# Design review: an antibody Fv against a DUF5659 protein

The target was a DUF5659 domain-containing protein from Bacillaceae.

Target sequence: MSEYQQFLEERDLVDYYIQKGFQIKTITENLSGAYVLFEKKDSNDEKETETETIHILTPAARKYFSVRLIQQQNRQS

Starting Fv, numbered sequentially along each chain: VH: EVQLVQSGAEVKKPGSSVKVSCKASGYTSRIYAEHWVRQAPGQGLEWIGEINILIIKTKYNQKFKDRATLTVDKSTSTAYMELSSLRSEDTAVYYCAREILINKDKIEMVWGQGTLVTVSS VL: DIQMTQSPSSVSASVGDRVTITCKASQSIGDGRAWYQQKPGKSPKLLIYKSPNLQSGVPSRFSDSGSGTDFTLTISSLQPEDFATYFCQQYYRSPYTFGGGTKVEIK

Predicted starting complex, target first:
């Protein structure tokens, strides 16, 4: 699988979770890539908030989720 | 253009297991989650669980977590649902369904034709 | 688990009628809801996903409105092909749960 194809899958994974009602909560970056923690938008108890974590490897996808995070922050303000 | 074809009907005895297959055909480069849902005769829909194909992560309805196993074989584009310790109330049509990401704003869903599993002594 | 209470269980209506099906979630689910149509002997068909977005090929007479706890599917002008059972679903929190269904019959 090419790096471009891997980017597309990673981009699609980010888009998928956003479509499922998740928002980006935390990003942890290290030498192995970026770990993106998604959580469901929740008006209630944090203990019951559903979360998902994905591992993003490609530089293009890391740039992409940064753009989506900015979009998320603008929508919340 | 994506089609899901499920394995055929099965008749099982209580206490046994069943494994239903769901093969995808047609090309898609889009991420998807594969869901399993059942419907007892004349009844509503009950979600069994899902598997995310890209990260191989499962979620189960806790009602089934001890008996259901969802797997996928990427090389054949085939997903499987295995249900063990069958009881008569497990008699139902079992459906697979795939969410297909069309773009950042649109998901479509494709359903298999259903597999009747009958549990009787 | 989030309970989905759907009403009515059945409705008899004539072609051209406005049909309203309601669903109540036991807690807020935001826009994380869907509506399905199922005809006898067929697989369910997704009508609306991530409320209020219509799926491709779904006629505009179908719509969703309401809050994250109380919402409705409306068929603005019932057509003969709309005979079916309709289910609401939440996918906000696992396990994903369905309403009990509403059978729409022609009078």
């Amino acid at each position: 699988m090419s790096e471009y194809q891997q980017f597309l899958e990673e981009r699609d994974l980010v888009d998928y979770y956003i479509q499922k009602g998740f928002q980006i909560k935390t990003i942890t970056e290290n030498l192995s890539g970026a770990y993106v923690l998604f959580e469901k938008k929740d008006s209630n108890d944090e203990k019951e908030t559903e979360t998902e974590t994905i591992h993003i490897l490609t530089p293009a996808a890391r740039k992409y989720f940064s753009v989506r995070l900015i979009q998320q922050q603008n929508r919340q303000s | 253009e994506v089609q899901l074809v499920q394995s055929g009907a099965e008749v099982k005895k209580p206490g046994s297991s069943v494994k239903v297959s769901c093969k995808a055909s047609g090309y898609t480069s889009r991420i998807y989650a594969e869901h399993w849902v059942r419907q007892a005769p004349g009844q509503g829909l009950e979600w069994i669980g899902e598997i995310n194909i890209l990260i191989i992560k499962t979620k189960y309805n806790q009602k089934f977590k001890d008996r259901a196993t969802l797997t996928v074989d990427k090389s054949t584009s085939t997903a499987y649902m295995e249900l063990s310790s069958l009881r008569s109330e497990d008699t139902a049509v079992y459906y697979c369904a795939r969410e297909i990401l069309i773009n950042k704003d649109k998901i479509e869903m494709v359903w298999g034709q259903g597999t009747l599993v009958t549990v009787s002594s | 688990d989030i309970q989905m209470t759907q009403s009515p269980s059945s409705v008899s209506a004539s072609v051209g009628d406005r049909v309203t099906i309601t669903c109540k979630a036991s807690q807020s689910i935001g826009d994380g809801r869907a509506w399905y149509q199922q005809k006898p002997g067929k697989s369910p068909k997704l009508l609306i996903y991530k409320s209020p977005n219509l799926q491709s090929g779904v006629p505009s007479r179908f719509s969703d409105s309401g809050s994250g706890t109380d919402f409705t599917l409306t068929i603005s002008s019932l057509q003969p092909e709309d005979f079916a059972t309709y289910f609401c679903q939440q996918y906000y929190r696992s396990p994903y749960t369905f309403g009990g269904g509403t059978k729409v019959e022609i009078k």

Nothing was measured in a lab: all structures were computed, and each effect was judged from the predicted interface.

## The rim of the interface

The first candidate changed I to N at heavy-chain position 31 and Q to N at light-chain position 27, where neither residue had a consistent target contact. It underperformed the starting design in silico. No reliable complex emerged, and the contacts did not explain why.

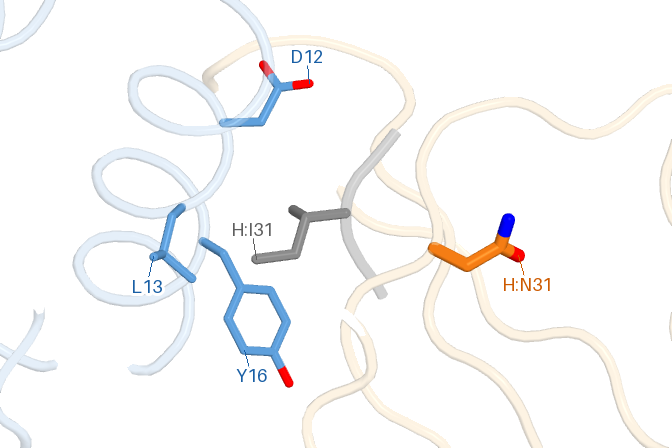
I to N at heavy-chain position 31, overlaid on the earlier pose, with the old side chain gray, the new one orange, and target D12, L13 and Y16 blue. These views use one predicted model apiece and draw its polar contacts as dashes; the text follows the consensus of the predictions, so the two can differ.

Next came K to P at heavy-chain position 104 and R to S at light-chain position 93. The lysine had rested against target D15 and hydrogen-bonded through its backbone to Q19; the arginine had formed a salt bridge with target E48. Computed binding fell sharply. The pose was too uncertain to apportion blame.

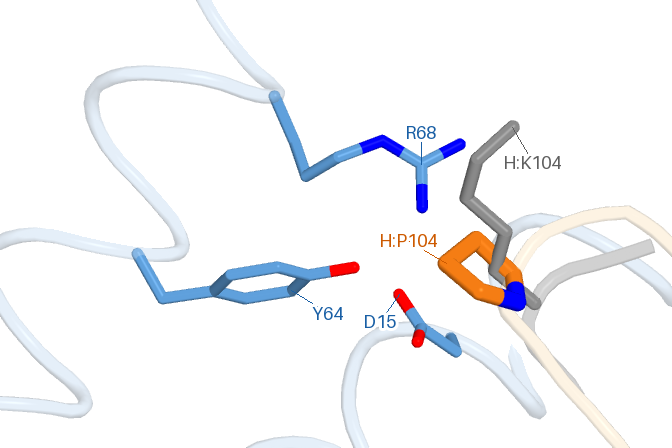
K to P at heavy-chain position 104, with target D15, Y64 and R68.

## Target K40 and the acidic stretch from E48 to E52

G to D at light-chain position 32 replaced a glycine with no steady partner. The mutation was predicted to be beneficial, and this candidate became the incumbent. The aspartate formed a salt bridge with target K40, which probably outweighed the loss of a backbone hydrogen bond from light-chain Y92 to that lysine.

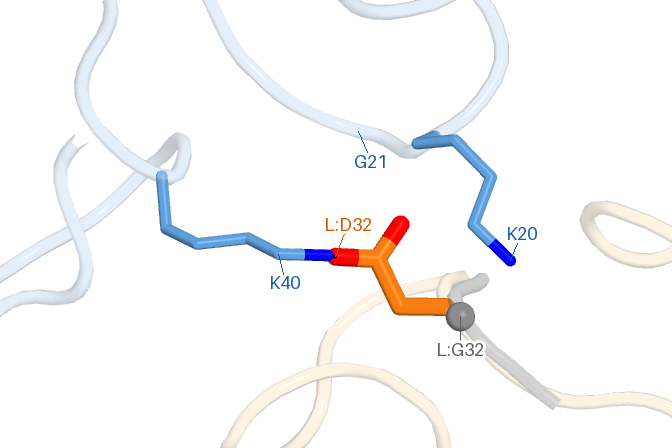
G to D at light-chain position 32, with target K20, G21 and K40.

K to H at heavy-chain position 59 was paired with R to N at light-chain position 93. The lysine had made salt bridges to target E50 and E52, the arginine to E48. This candidate was predicted to bind far worse. It gave no dependable pose, though removing two positive charges facing an acidic stretch was a plausible cause.

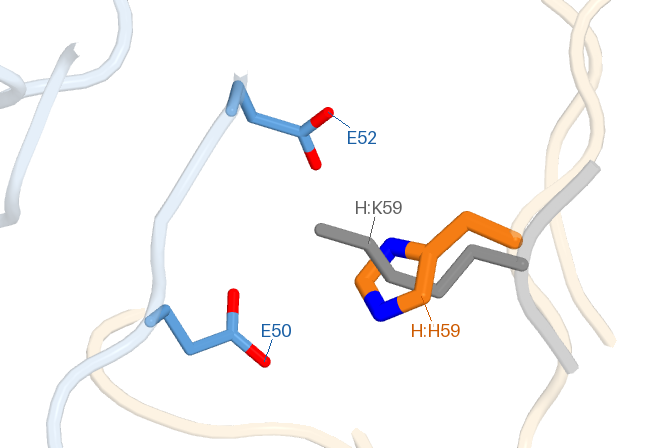
K to H at heavy-chain position 59, overlaid on the earlier pose, with target E50 and E52.

Two light-chain mutations, D to S at position 32 and R to L at position 93, replaced the salt-bridge partners of target K40 and E48. Computed binding went up, and both were kept. The serine only grazed the target, while the leucine lay along target E48, T49 and E50. Light-chain Y92 regained its bond to target K40, and light-chain Y96 gained one to E50. Glutamates have nonpolar stems, so packing against them may have helped offset the lost charge pairs.

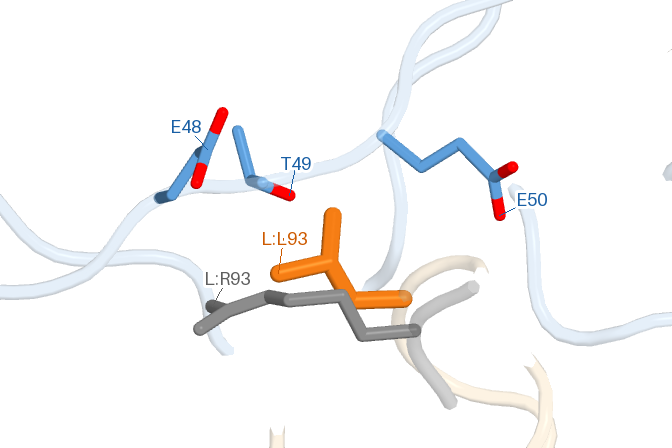
R to L at light-chain position 93, with target E48, T49 and E50.

Y to T at light-chain position 91 altered a residue that leaned on target K20 and hydrogen-bonded through its backbone to K40. The mutation was predicted to be neutral and was not adopted. Threonine kept the backbone bond without the packing, suggesting that the ring was dispensable.

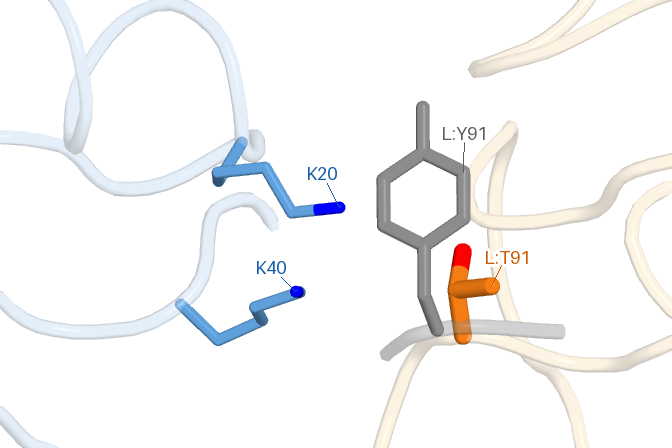
Y to T at light-chain position 91, with target K20 and K40.

## The target's Y16 helix and K41 loop

The next candidate combined I to L at heavy-chain position 55 with E to D at heavy-chain position 99. The isoleucine had only brushed target L13 and Y17; the glutamate had a hydrogen bond to target Y16 and a salt bridge to K20. It outperformed the incumbent in silico and replaced it. Leucine settled against target L13, and aspartate kept both polar links with a shorter side chain. Either could have improved the fit to the helix.

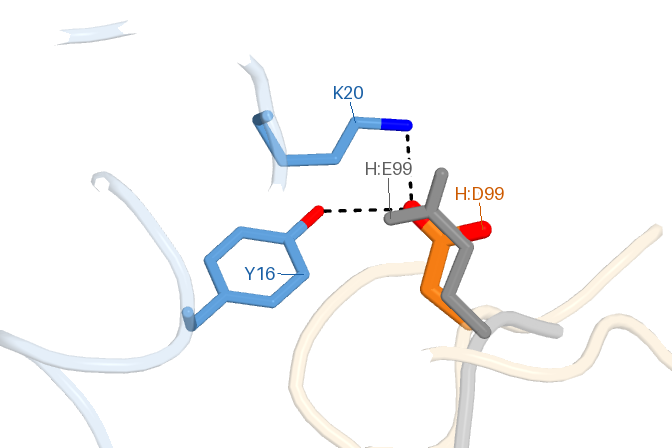
E to D at heavy-chain position 99, with target Y16 and K20.

N to G at heavy-chain position 52 came with Y to W at light-chain position 92 and L to F at light-chain position 93. The old residues had engaged target Y17, K40 and D42, and E48 through E50, respectively. The set was predicted to destabilize the complex severely. Both new rings still contacted the target, but hydrogen bonds to Y17 and the D42 backbone vanished, as did a salt bridge from light-chain D31 to target K41. Bulk apparently did not compensate.

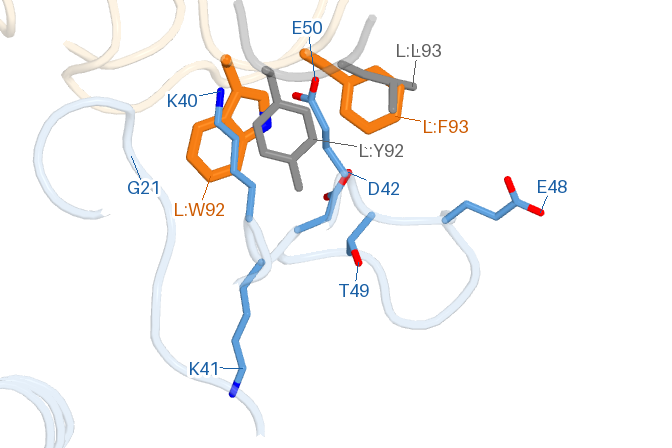
Y to W at light-chain position 92 and L to F at 93, with target K40 to D42 and E48 to T49 and E50.

In the heavy chain, Y to N at position 32 accompanied D to R at position 99. The tyrosine had touched target D12, L13 and Y16, and the aspartate had held Y16 and K20. Computed binding went down. Asparagine made no lasting contact, while arginine bonded to the backbone of target Q19. Reduced contact with Y16 and a positive charge near K20 were likely liabilities.

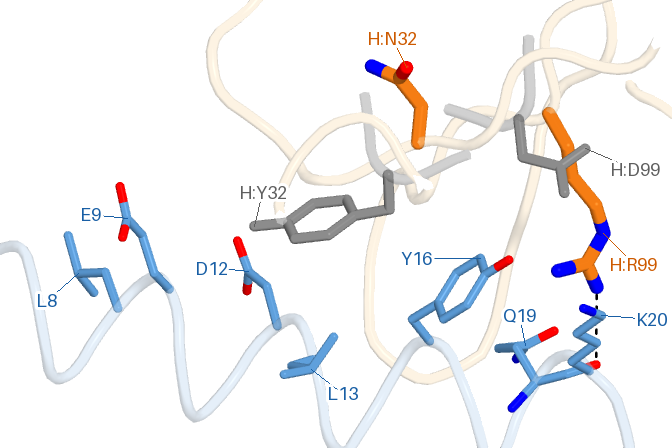
D to R at heavy-chain position 99 and Y to N at 32, with target D12, L13, Y16, Q19 and K20.

Another candidate carried L to H at heavy-chain position 101, D to L at heavy-chain position 105 and Y to E at light-chain position 92. The leucine had sat against target D12 and D15, the aspartate had skimmed Q19, and the tyrosine had held K40 and D42. It underperformed badly in silico. No trustworthy pose emerged, but replacing two packing residues with more polar ones may have mattered.

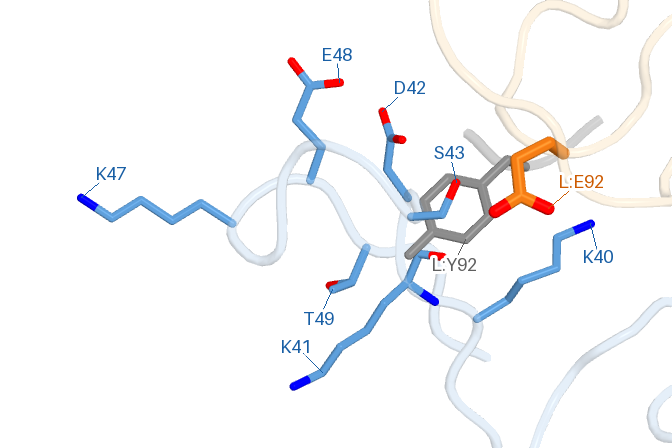
Y to E at light-chain position 92, with target K40, K41, D42 and E48.

L to A at heavy-chain position 101 and D to T at heavy-chain position 105 revisited the contacts with target D12, D15 and Q19. The pair was predicted to be strongly deleterious. Neither new residue held the target, and heavy-chain K104 lost its contacts with target D15 and Q19. The leucine may have anchored this loop, although its effect was not isolated.

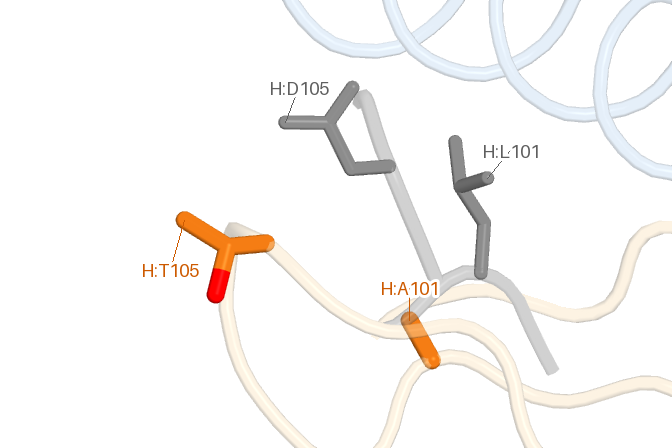
L to A at heavy-chain position 101 and D to T at 105, with the old binder overlaid on the new pose and no target residue near enough to draw.

D to E at heavy-chain position 99, the partner of target Y16 and K20, was tried with S to T at light-chain position 94, which lightly touched E50. The candidate was predicted to bind worse. Glutamate retained both polar links and threonine stayed marginal, but light-chain D31 lost its salt bridge to target K41, perhaps through a small shift in docking.

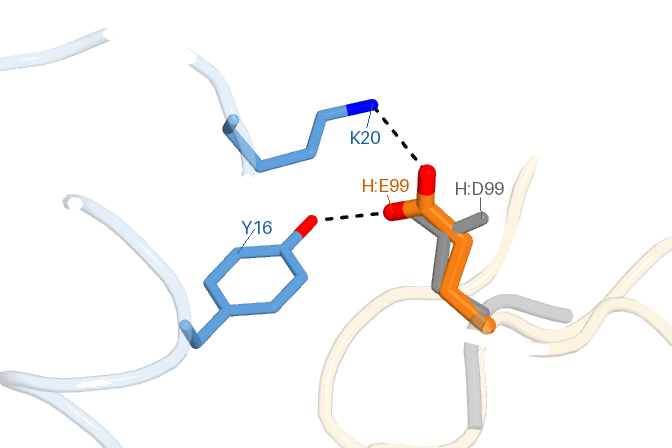
D to E at heavy-chain position 99, with target Y16 and K20.

Y to P at heavy-chain position 32 joined L to F at light-chain position 93 and S to F at light-chain position 94. The tyrosine had contacted target D12, L13 and Y16, the leucine E48 through E50, and the serine, faintly, E50. Computed binding declined. Proline still met Y16 and both rings lay on the acidic stretch, but light-chain Y96 lost its packing against target E50, possibly through crowding.

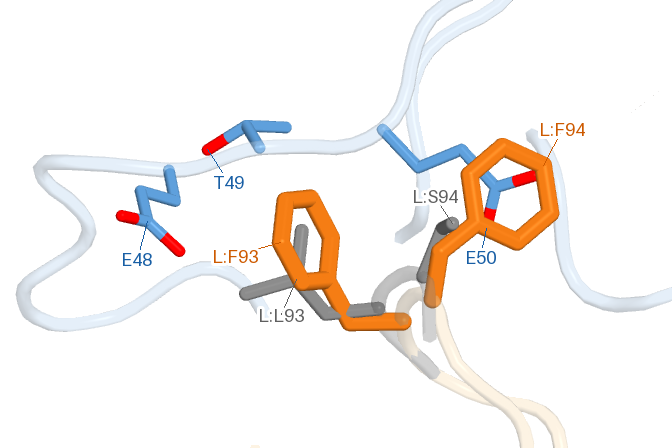
L to F at light-chain position 93 and S to F at 94, with target E48, T49 and E50.

Three heavy-chain mutations followed: L to Q at position 54, L to F at position 55 and D to N at position 105. Between them the leucines had covered target E9 and L13, while the aspartate had grazed Q19. The combination underperformed in silico. Glutamine and asparagine made only glancing contacts, phenylalanine made no steady one, and heavy-chain N52 lost target Y17. Uncovering the hydrophobic L13 probably contributed.

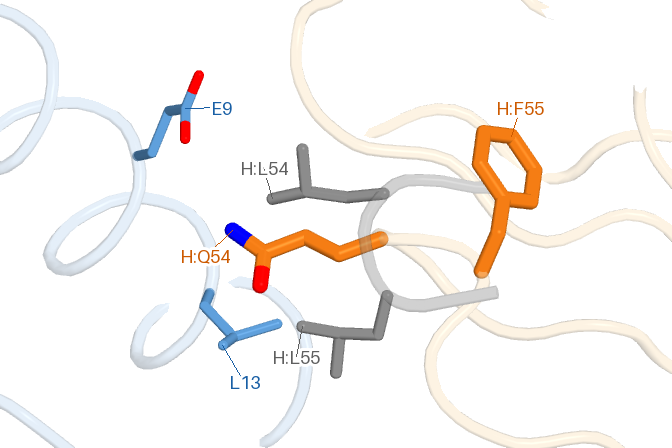
L to F at heavy-chain position 55 and L to Q at 54, with the old binder overlaid on the new pose, beside target E9 and L13.

A to W at heavy-chain position 33 and Y to R at light-chain position 92 replaced an alanine against target Y16 and the tyrosine at K40 and D42. Computed binding dropped steeply. Tryptophan reached target Y16 and Y17, and arginine kept K40, yet heavy-chain N52 lost target Y17 and light-chain D31 lost K41. The large ring may have displaced a neighbor, and arginine may have suited the lysine-bearing loop poorly.

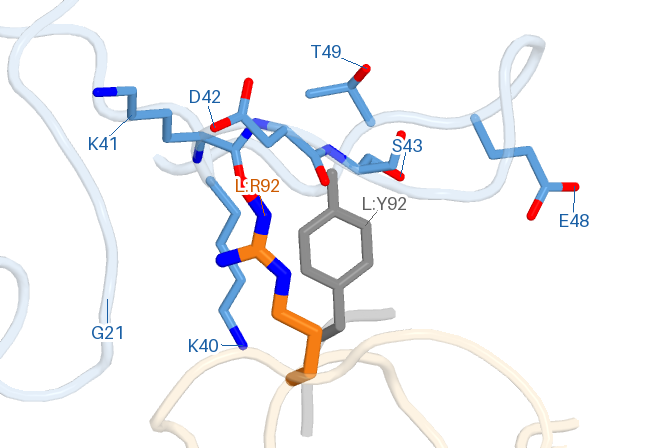
Y to R at light-chain position 92, with target K40, K41 and D42.

## Target D15 and Q19, and the loop at D42

K to P at heavy-chain position 104 was combined with D to N at light-chain position 31. The lysine had contacted target D15 and Q19, and the aspartate had paired with K41. The mutations were predicted to destabilize the complex. Proline preserved both contacts whereas asparagine made none, pointing to the lost salt bridge as the likelier cause.

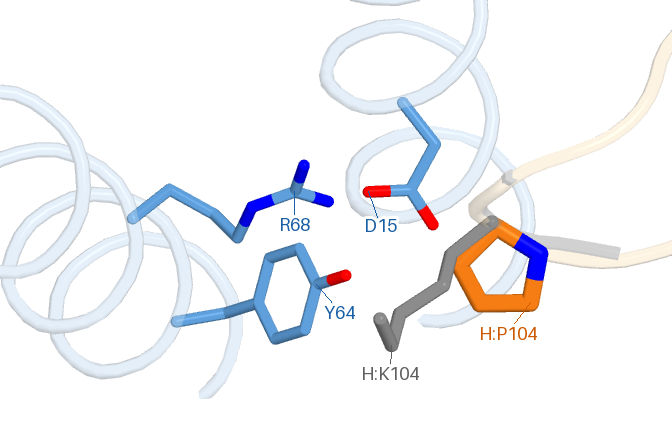
K to P at heavy-chain position 104, with target D15, Y64 and R68.

K to P at heavy-chain position 104 also appeared with Y to I at heavy-chain position 32 and G to S at light-chain position 30. The lysine had met target D15 and Q19, the tyrosine D12, L13 and Y16, and the glycine had scarcely reached D42. This candidate was predicted to bind better and became the incumbent. Proline kept the backbone bond to Q19, and isoleucine kept only Y16. Serine gained packing and a hydrogen bond with target D42, and light-chain Y92 bonded to the K41 backbone. A firmer hold on that loop was a plausible explanation, though no mutation was tested alone.

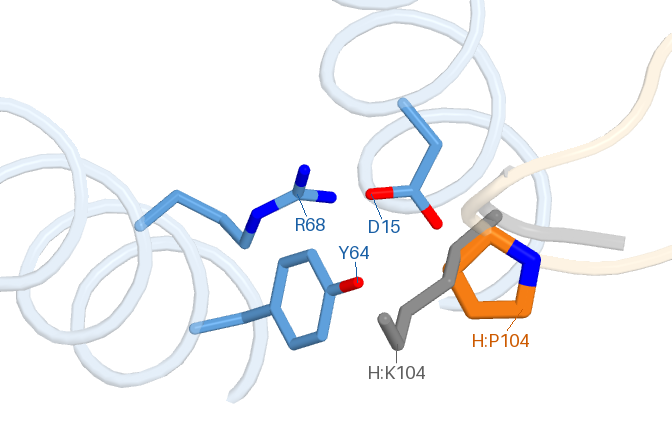
K to P at heavy-chain position 104, with target D15, Y64 and R68.

## The whole interface

That candidate was the best overall and was predicted to bind far better than the start. It carried heavy-chain I32, L55, D99 and P104, and light-chain S30, S32 and L93.

Final Fv: VH: EVQLVQSGAEVKKPGSSVKVSCKASGYTSRIIAEHWVRQAPGQGLEWIGEINILLIKTKYNQKFKDRATLTVDKSTSTAYMELSSLRSEDTAVYYCARDILINPDKIEMVWGQGTLVTVSS VL: DIQMTQSPSSVSASVGDRVTITCKASQSISDSRAWYQQKPGKSPKLLIYKSPNLQSGVPSRFSDSGSGTDFTLTISSLQPEDFATYFCQQYYLSPYTFGGGTKVEIK

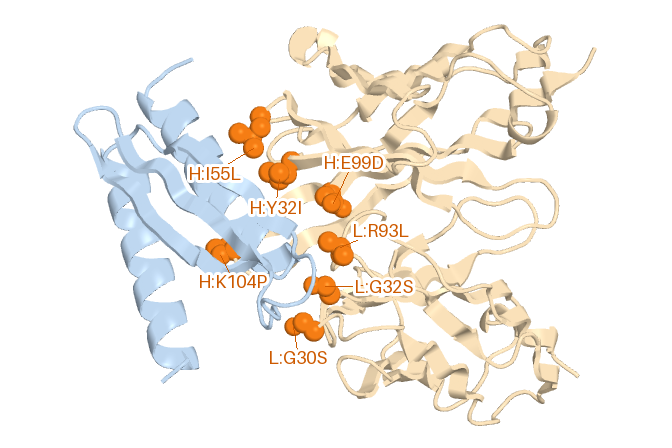
The final complex, with the target pale blue, the binder pale orange and side chains that differ from the start as orange spheres.

Along the target helix, the predictions favored aliphatic heavy-chain residues: I32 and a small A33 against Y16, L54 and L55 over L13, L101 against D12 and D15, and I107 across Y16, Q19 and K20. They also favored a short acid at heavy-chain position 99 for target Y16 and K20, and heavy-chain N52 for Y17. Heavy-chain position 104 reached target Q19 through its backbone and tolerated proline.

Around target K40 to D42, the preferred light-chain residues were a small hydrogen-bonding S30, an acidic D31 and Y92. From target E48 to E52, the favored arrangement combined light-chain L93 and Y96 with positive heavy-chain K57 and K59.

The predictions argued against shrinking the heavy-chain leucines or making them polar, reversing the charge at heavy-chain position 99, and adding bulky rings at heavy-chain position 33 or light-chain positions 92 to 94. Every candidate seen to lose the hydrogen bond to target Y17 or the salt bridge to target K41 underperformed in silico. Most mutations came in groups, so these position-level preferences remained inferences.